# Editing an antibody Fv against a Moraxellaceae antitermination protein

The target was an antitermination protein from Moraxellaceae, or possibly one domain of it.

Target sequence: MGTDKRLHVLQVVNWKRFSAADWVIQYGVWLNTPTYGQAGAGGGDSSPLAVMIDKADTKKVRQATPIRPDLQINDIEARAVSKVLQEMLARIDLDESRCAWYLILRYEHEWTDKALSIMEQCTIPAARKKQKKALEYFKKRTGCL

Starting Fv, numbered sequentially along each chain: VH: QVQLQQSGADLVRPGASVKLSCTASGFRRRLRHMHWVKQRPEQGLEWIGRIDPNFGEIKYAPKFQDKATLTADTSSNTAYLQLSSLTSEDTAVYYCGRFGVDASWGQGTTLTVSS VL: DIVMTQSQKLMSTSVGDRVSITCKASQIVGENLAWYQQKPGQSPKPLIYLISVRHTGVPDRFTGSGSGTDFTLTINNVQSDDLADYFCLQEFSTPFTFGAGTKLELK

This is the structural model for those sequences.
Amino acid sequence: MGTDKRLHVLQVVNWKRFSAADWVIQYGVWLNTPTYGQAGAGGGDSSPLAVMIDKADTKKVRQATPIRPDLQINDIEARAVSKVLQEMLARIDLDESRCAWYLILRYEHEWTDKALSIMEQCTIPAARKKQKKALEYFKKRTGCL
Amino acid sequence: QVQLQQSGADLVRPGASVKLSCTASGFRRRLRHMHWVKQRPEQGLEWIGRIDPNFGEIKYAPKFQDKATLTADTSSNTAYLQLSSLTSEDTAVYYCGRFGVDASWGQGTTLTVSS
Amino acid sequence: DIVMTQSQKLMSTSVGDRVSITCKASQIVGENLAWYQQKPGQSPKPLIYLISVRHTGVPDRFTGSGSGTDFTLTINNVQSDDLADYFCLQEFSTPFTFGAGTKLELK
């Protein structure tokens, strides 16, 4: 029984390429970098001002689109990060599941530490501590740096 | 905001197949899961499944795994729901939608299966 | 499958009142609980995700609360425009499942 076409995506990723933080940052970059040839990518949300205006209703919660690092991961690596986050979300352990939401809001949706602190009714340092805890769950699952 | 435009109403005979479409626009990031939901007045909302066109990953509700086939065409940003071996039980409104933080739903497609 | 139960099928209220719509899951669904509004002839409109986070454009008179298996959507200062069906959705474990809905009508 050959399984070359069914090789588990997590088995082909060198998790030691990045720290947990760098992995989730890169995944956020991948999500926010449209692929070549996506014709229906909305066409209309192309300027930093348009993005800022769209988020103005939630100005207290979010920041303007940050300058992102260059994309350094491929589709296989992005799929692996996505799968780890989805596994964390599916945990009955509410602490780990909540931690996955922190990573999603922070890095996929670019919420600020202030926005997270407001949602949790806690201080900004406490929100950062929760995010560090979330990165430790990610590191435990992947063995990354 | 993401806009989801679904194909128009359809009237089909039992035993046939139909392919419903859902075209996305107004997005700046990669579209992840697209979900499909069936609605009948007495049965409420039923999740059919989801597709992630970035990875070709599909998940079906067990009830629909022999009824529904999900596909997507990333070049046209269109997701498809194919329903096979249609019966009167398949008469419903079908929605495509995104869940979670970016939740957005199409306008629905009414499918009528009538002899 | 996780069953989502909305015990109240129909609720009657008056403009200005406070209404609480409940949703109970047969198993723990973590933080992955959403609320939807659906008006006659329209598609469902997202209201709340992550138990308590309002979607953009949703008035702050809509609030969500709860944890584990017991969740509540509260509508403060009900308006005539709030006539609709309200559904909870769990996004924790596939197959994802909806409550049967609570119809809110104004007296």

All structures and outcomes were computed predictions about the interface, and none was checked by experiment.

## Heavy-chain R28K and R30K, light-chain G30N

The first mutant combined R to K at heavy-chain positions 28 and 30 with G to N at light-chain position 30. Heavy-chain R28 had touched target D45 and S46, heavy-chain R30 had met target W30, L31, T33 and T35, and the glycine had grazed target L94.

The predicted effect was positive, and this mutant became the parent. The lysines gave up D45 and T35, but the asparagine packed against target L94 and hydrogen-bonded to S97 and the R91 backbone. Those bonds may explain the gain, although no edit was tested alone.

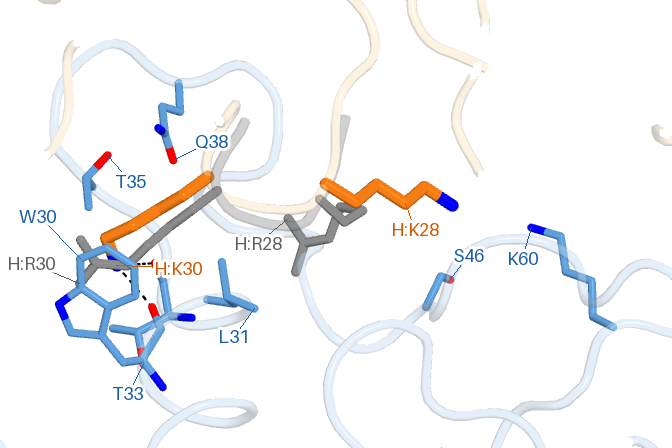
Heavy-chain R30K and R28K, with old side chains gray, new ones orange, and target residues including W30, T33 and S46 blue. These views use one predicted model apiece and draw its polar contacts as dashes; some don't hold up in repeat predictions, and the text doesn't count them.

## Heavy-chain L31N

The edit L to N at heavy-chain position 31 replaced a residue with no lasting target contact. Its predicted effect was strongly negative, and the complex could not be modelled reliably. Contacts did not explain this; the leucine may have supported the shape of CDR-H1.

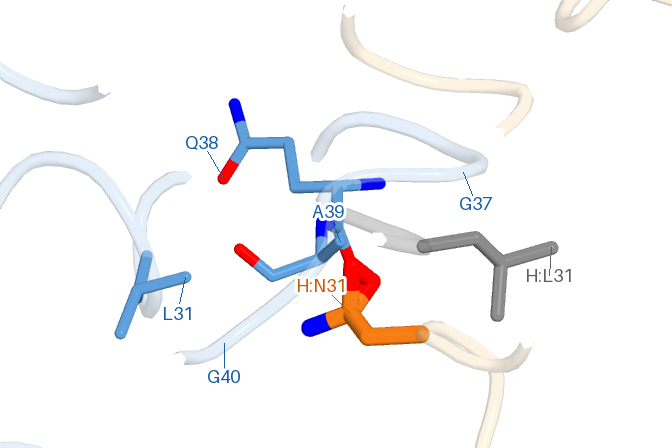
Heavy-chain L31N with target L31 and G37 to G40.

## Light-chain N30D

N to D at light-chain position 30 altered the asparagine that touched target R91, L94 and S97. The predicted effect was sharply negative. No dependable binding arrangement emerged, perhaps because aspartate adds a charge and cannot donate a side-chain hydrogen bond to a backbone carbonyl.

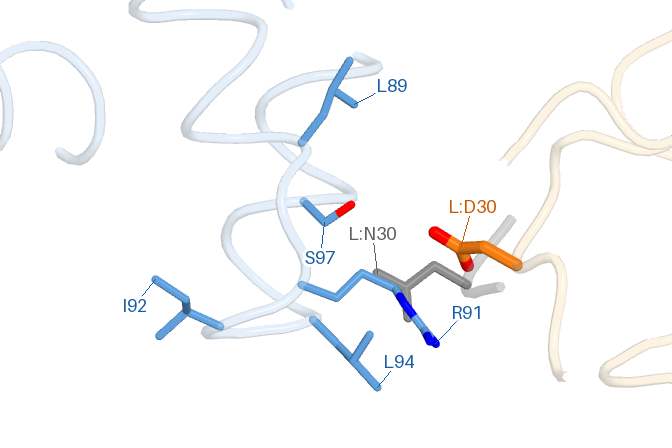
Light-chain N30D with target R91, L94 and S97.

## Heavy-chain F27G, R29V and F55D

This mutant changed the heavy chain from F to G at position 27, R to V at position 29 and F to D at position 55. On the target, the old residues had respectively touched Q38, N32 and H109, and W30 and R79.

Together they had a large negative predicted effect, leaving the Fv without a reliable placement. Shrinking these bulky side chains probably removed useful packing, but their contributions could not be separated.

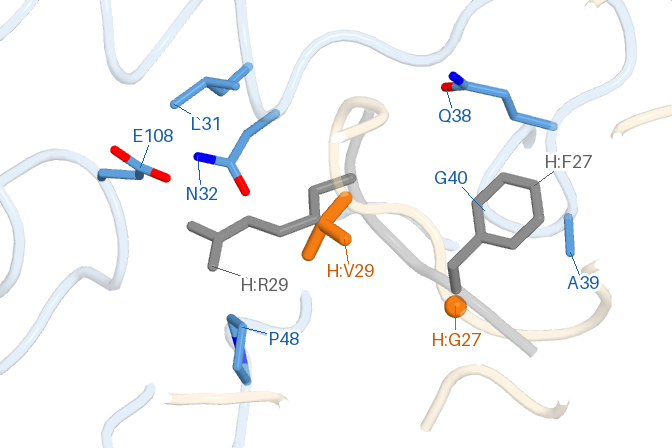
Heavy-chain R29V and F27G overlaid on the parent's pose, with target N32, Q38 and E108.

## Light-chain S52P

S to P at light-chain position 52 changed a CDR-L2 residue that made no consistent target contact. The predicted effect was negative. Proline made none either, while heavy-chain R29 lost its hydrogen bond to target H109, and light-chain E31 and N32 lost packing against target R98 and W101, respectively. Proline's constrained backbone may have shifted the fit.

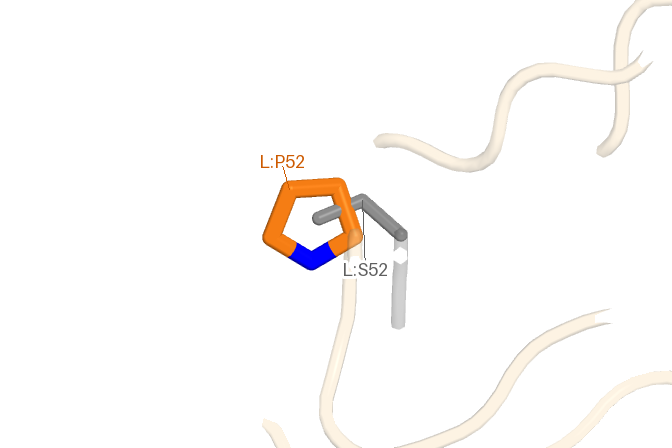
Light-chain S52P, with no target residue near enough to draw.

## Light-chain N30K

N to K at light-chain position 30 replaced the amide bonded to target S97 and the R91 backbone. This edit was negative in the prediction. Lysine kept the R91 bond and lay against target I92, L94 and S97, but the S97 bond disappeared and light-chain N32 lost hold of target W101. Taken with the aspartate result, this suggested a site suited to a short, neutral amide.

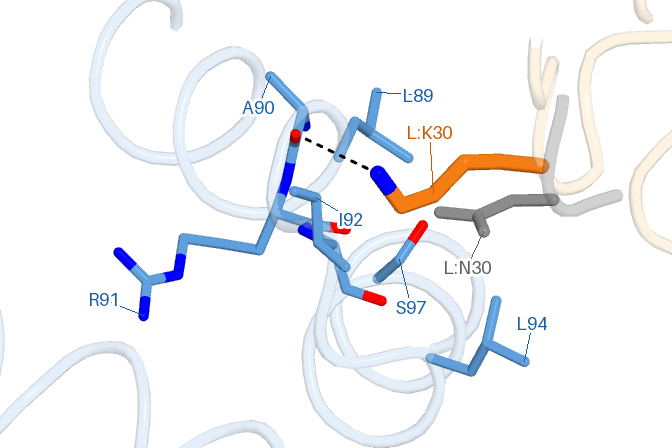
Light-chain N30K with target R91, I92, L94 and S97.

## Heavy-chain F55Y

F to Y at heavy-chain position 55 added a hydroxyl to the ring resting against target W30 and R79. A strongly negative predicted effect followed, with no trustworthy model of the complex. The site may have lacked room or a partner for the polar group.

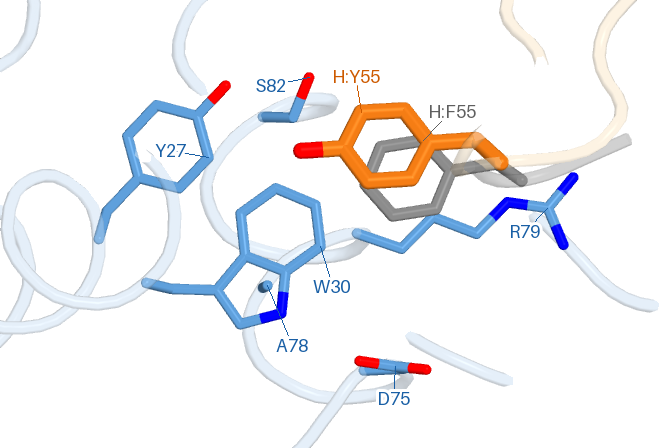
Heavy-chain F55Y overlaid on the parent's pose, with target Y27, W30 and R79.

## Heavy-chain K28Q and R29W, light-chain R54A

The edits were K to Q at heavy-chain position 28, R to W at heavy-chain position 29 and R to A at light-chain position 54. The lysine had touched target S46, heavy-chain R29 had engaged target N32 and H109, and light-chain R54 had no stable contact.

The predicted effect was heavily negative, and the binding geometry was unresolved. Losing arginine's hydrogen bond to target H109 was one plausible cause.

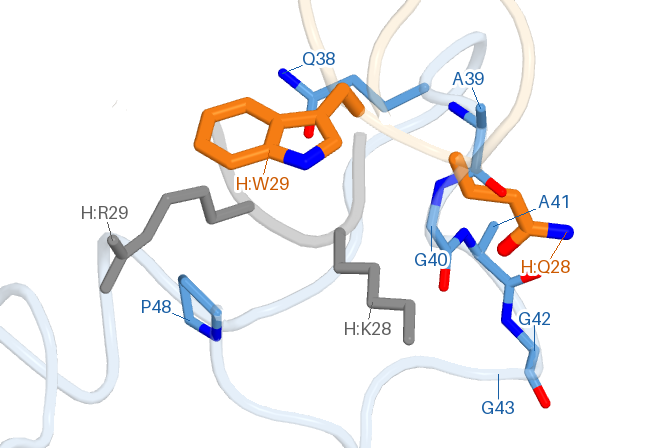
Heavy-chain R29W and K28Q overlaid on the parent's pose, with target Q38 to G43.

## Heavy-chain R29Q, light-chain N32I and R54Y

R to Q at heavy-chain position 29 came with N to I at light-chain position 32 and R to Y at light-chain position 54. The first site had contacted target N32 and H109, the second had hydrogen-bonded to and packed against target W101, and the third had no regular partner.

The combination was strongly negative in the prediction and gave no credible complex. Disrupted hydrogen bonding by either chain could have contributed.

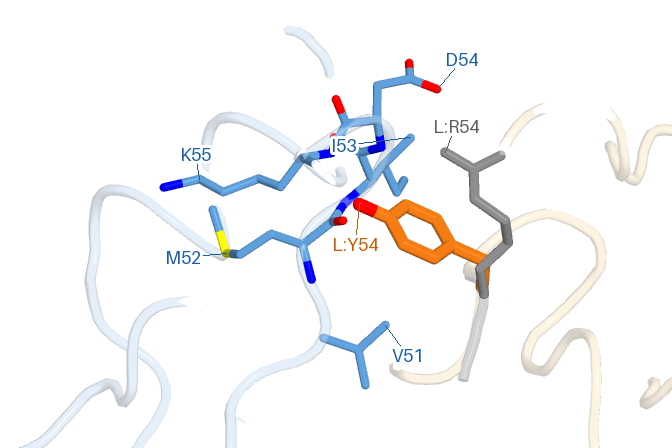
Light-chain R54Y overlaid on the parent's pose, with target V51 to K55.

## Heavy-chain F55E, light-chain N32Y and Y49M

This mutant joined F to E at heavy-chain position 55 with N to Y at light-chain position 32 and Y to M at light-chain position 49. The phenylalanine had met target W30 and R79, the asparagine had held target W101, and the framework tyrosine had brushed target W111.

Its predicted effect was very negative, and new contacts could not be assigned. A charge beside target W30 or crowding at W101 might have been responsible.

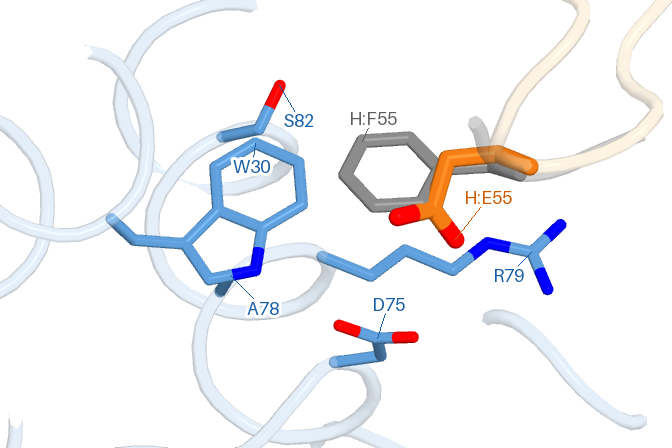
Heavy-chain F55E overlaid on the parent's pose, with target W30, D75 and R79.

## Light-chain E31L

E to L at light-chain position 31 replaced a glutamate that lay against target L94 and R98 and formed a salt bridge with the latter. The predicted effect was positive, making this mutant the new parent.

Leucine packed against target L94, R98 and W101, while light-chain Y49 gained a hydrogen bond to target R62 and packing against W111. Nonpolar contact with this patch, possibly including the hydrocarbon stem of R98, apparently outweighed the salt bridge.

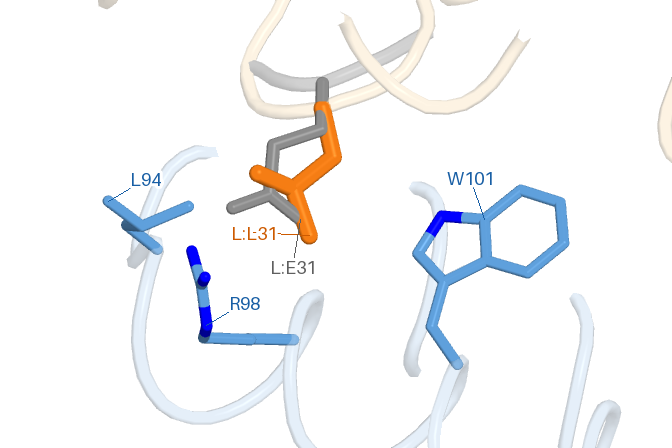
Light-chain E31L with target L94, R98 and W101.

## Light-chain F96Y

F to Y at light-chain position 96 altered a CDR-L3 residue without a persistent target contact. The predicted effect was roughly neutral, and the parent was retained. Tyrosine also stayed clear of the target, which probably explained the indifference.

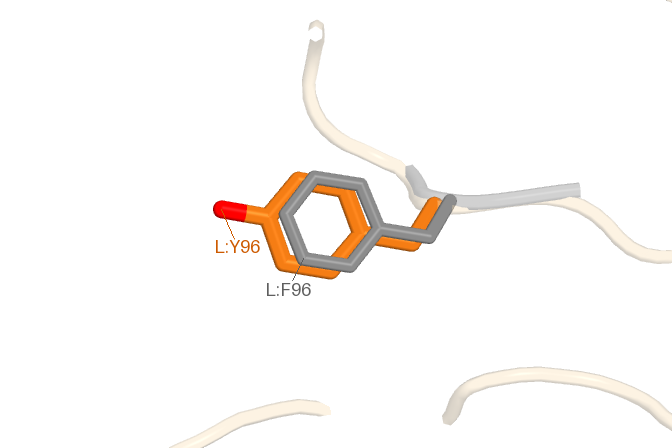
Light-chain F96Y, with no target residue within drawing range.

## Light-chain F92W

F to W at light-chain position 92 enlarged the ring that sat against target A90 and I92. The prediction showed a large negative effect. Tryptophan touched target L89 instead, light-chain N30 lost its bond to the target R91 backbone, and heavy-chain E57 stopped packing against target R79. The bigger ring may have displaced the Fv.

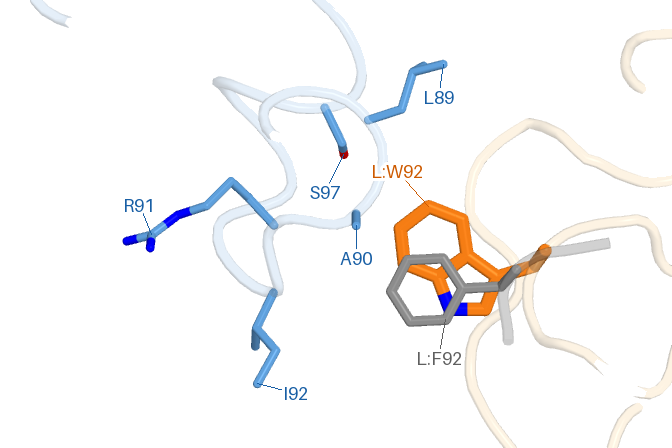
Light-chain F92W with target L89, A90 and I92.

## Heavy-chain F27W and F55Y, light-chain F92Y

F to W at heavy-chain position 27 accompanied F to Y at heavy-chain position 55 and light-chain position 92. The old rings had respectively touched target Q38 and G40, W30 and R79, and A90 and I92.

The predicted effect was strongly negative, with no reliable bound structure. The position 55 edit had done similar damage alone and could have sufficed, so the other two could not be judged.

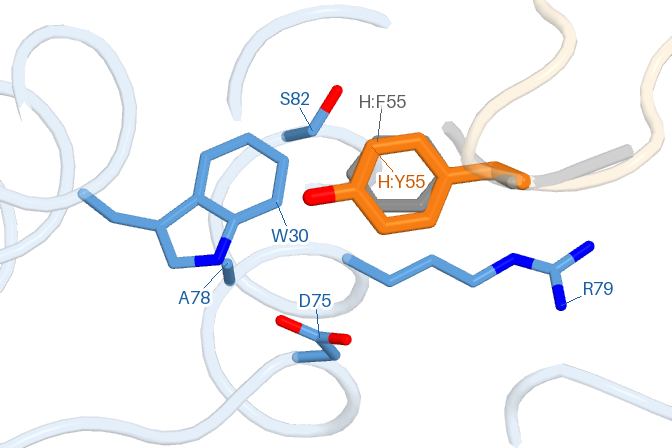
Heavy-chain F55Y overlaid on the parent's pose, with target W30, A78 and R79.

## Heavy-chain R28K and R30K, light-chain G30N and E31L

The best design carried these four edits, whose combined predicted effect relative to the start was strongly positive.

Final Fv: VH: QVQLQQSGADLVRPGASVKLSCTASGFKRKLRHMHWVKQRPEQGLEWIGRIDPNFGEIKYAPKFQDKATLTADTSSNTAYLQLSSLTSEDTAVYYCGRFGVDASWGQGTTLTVSS VL: DIVMTQSQKLMSTSVGDRVSITCKASQIVNLNLAWYQQKPGQSPKPLIYLISVRHTGVPDRFTGSGSGTDFTLTINNVQSDDLADYFCLQEFSTPFTFGAGTKLELK

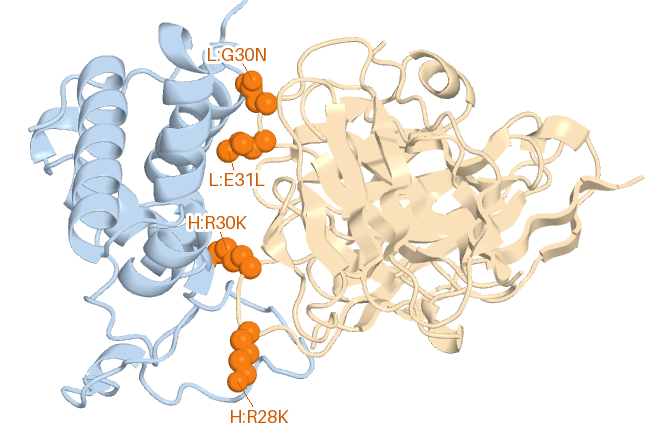
The final complex, with the target pale blue, the Fv pale orange and side chains differing from the start as orange spheres.

On the heavy chain, the predictions favored phenylalanine at position 55 against target W30 and R79, beside the salt bridge from heavy-chain E57 to R79. The best model also used long hydrogen-bond donors in CDR-H1, though none was tested singly: R29 reached target E108 and H109, K30 the target backbone at W30 and T33, and R32 target Y27 and S82.

On the light chain, they favored a neutral amide at position 30 for target R91, I92 and S97, leucine at 31 for target L94, R98 and W101, and phenylalanine at 92 for target A90 and I92. Light-chain N32 and L50 added contact with target W101.

The predictions argued against a charge at light-chain position 30, tryptophan at light-chain 92 and even an added hydroxyl at heavy-chain 55. They also disfavored asparagine at heavy-chain 31 and proline at light-chain 52, loop positions that mattered despite having no steady hold on the target.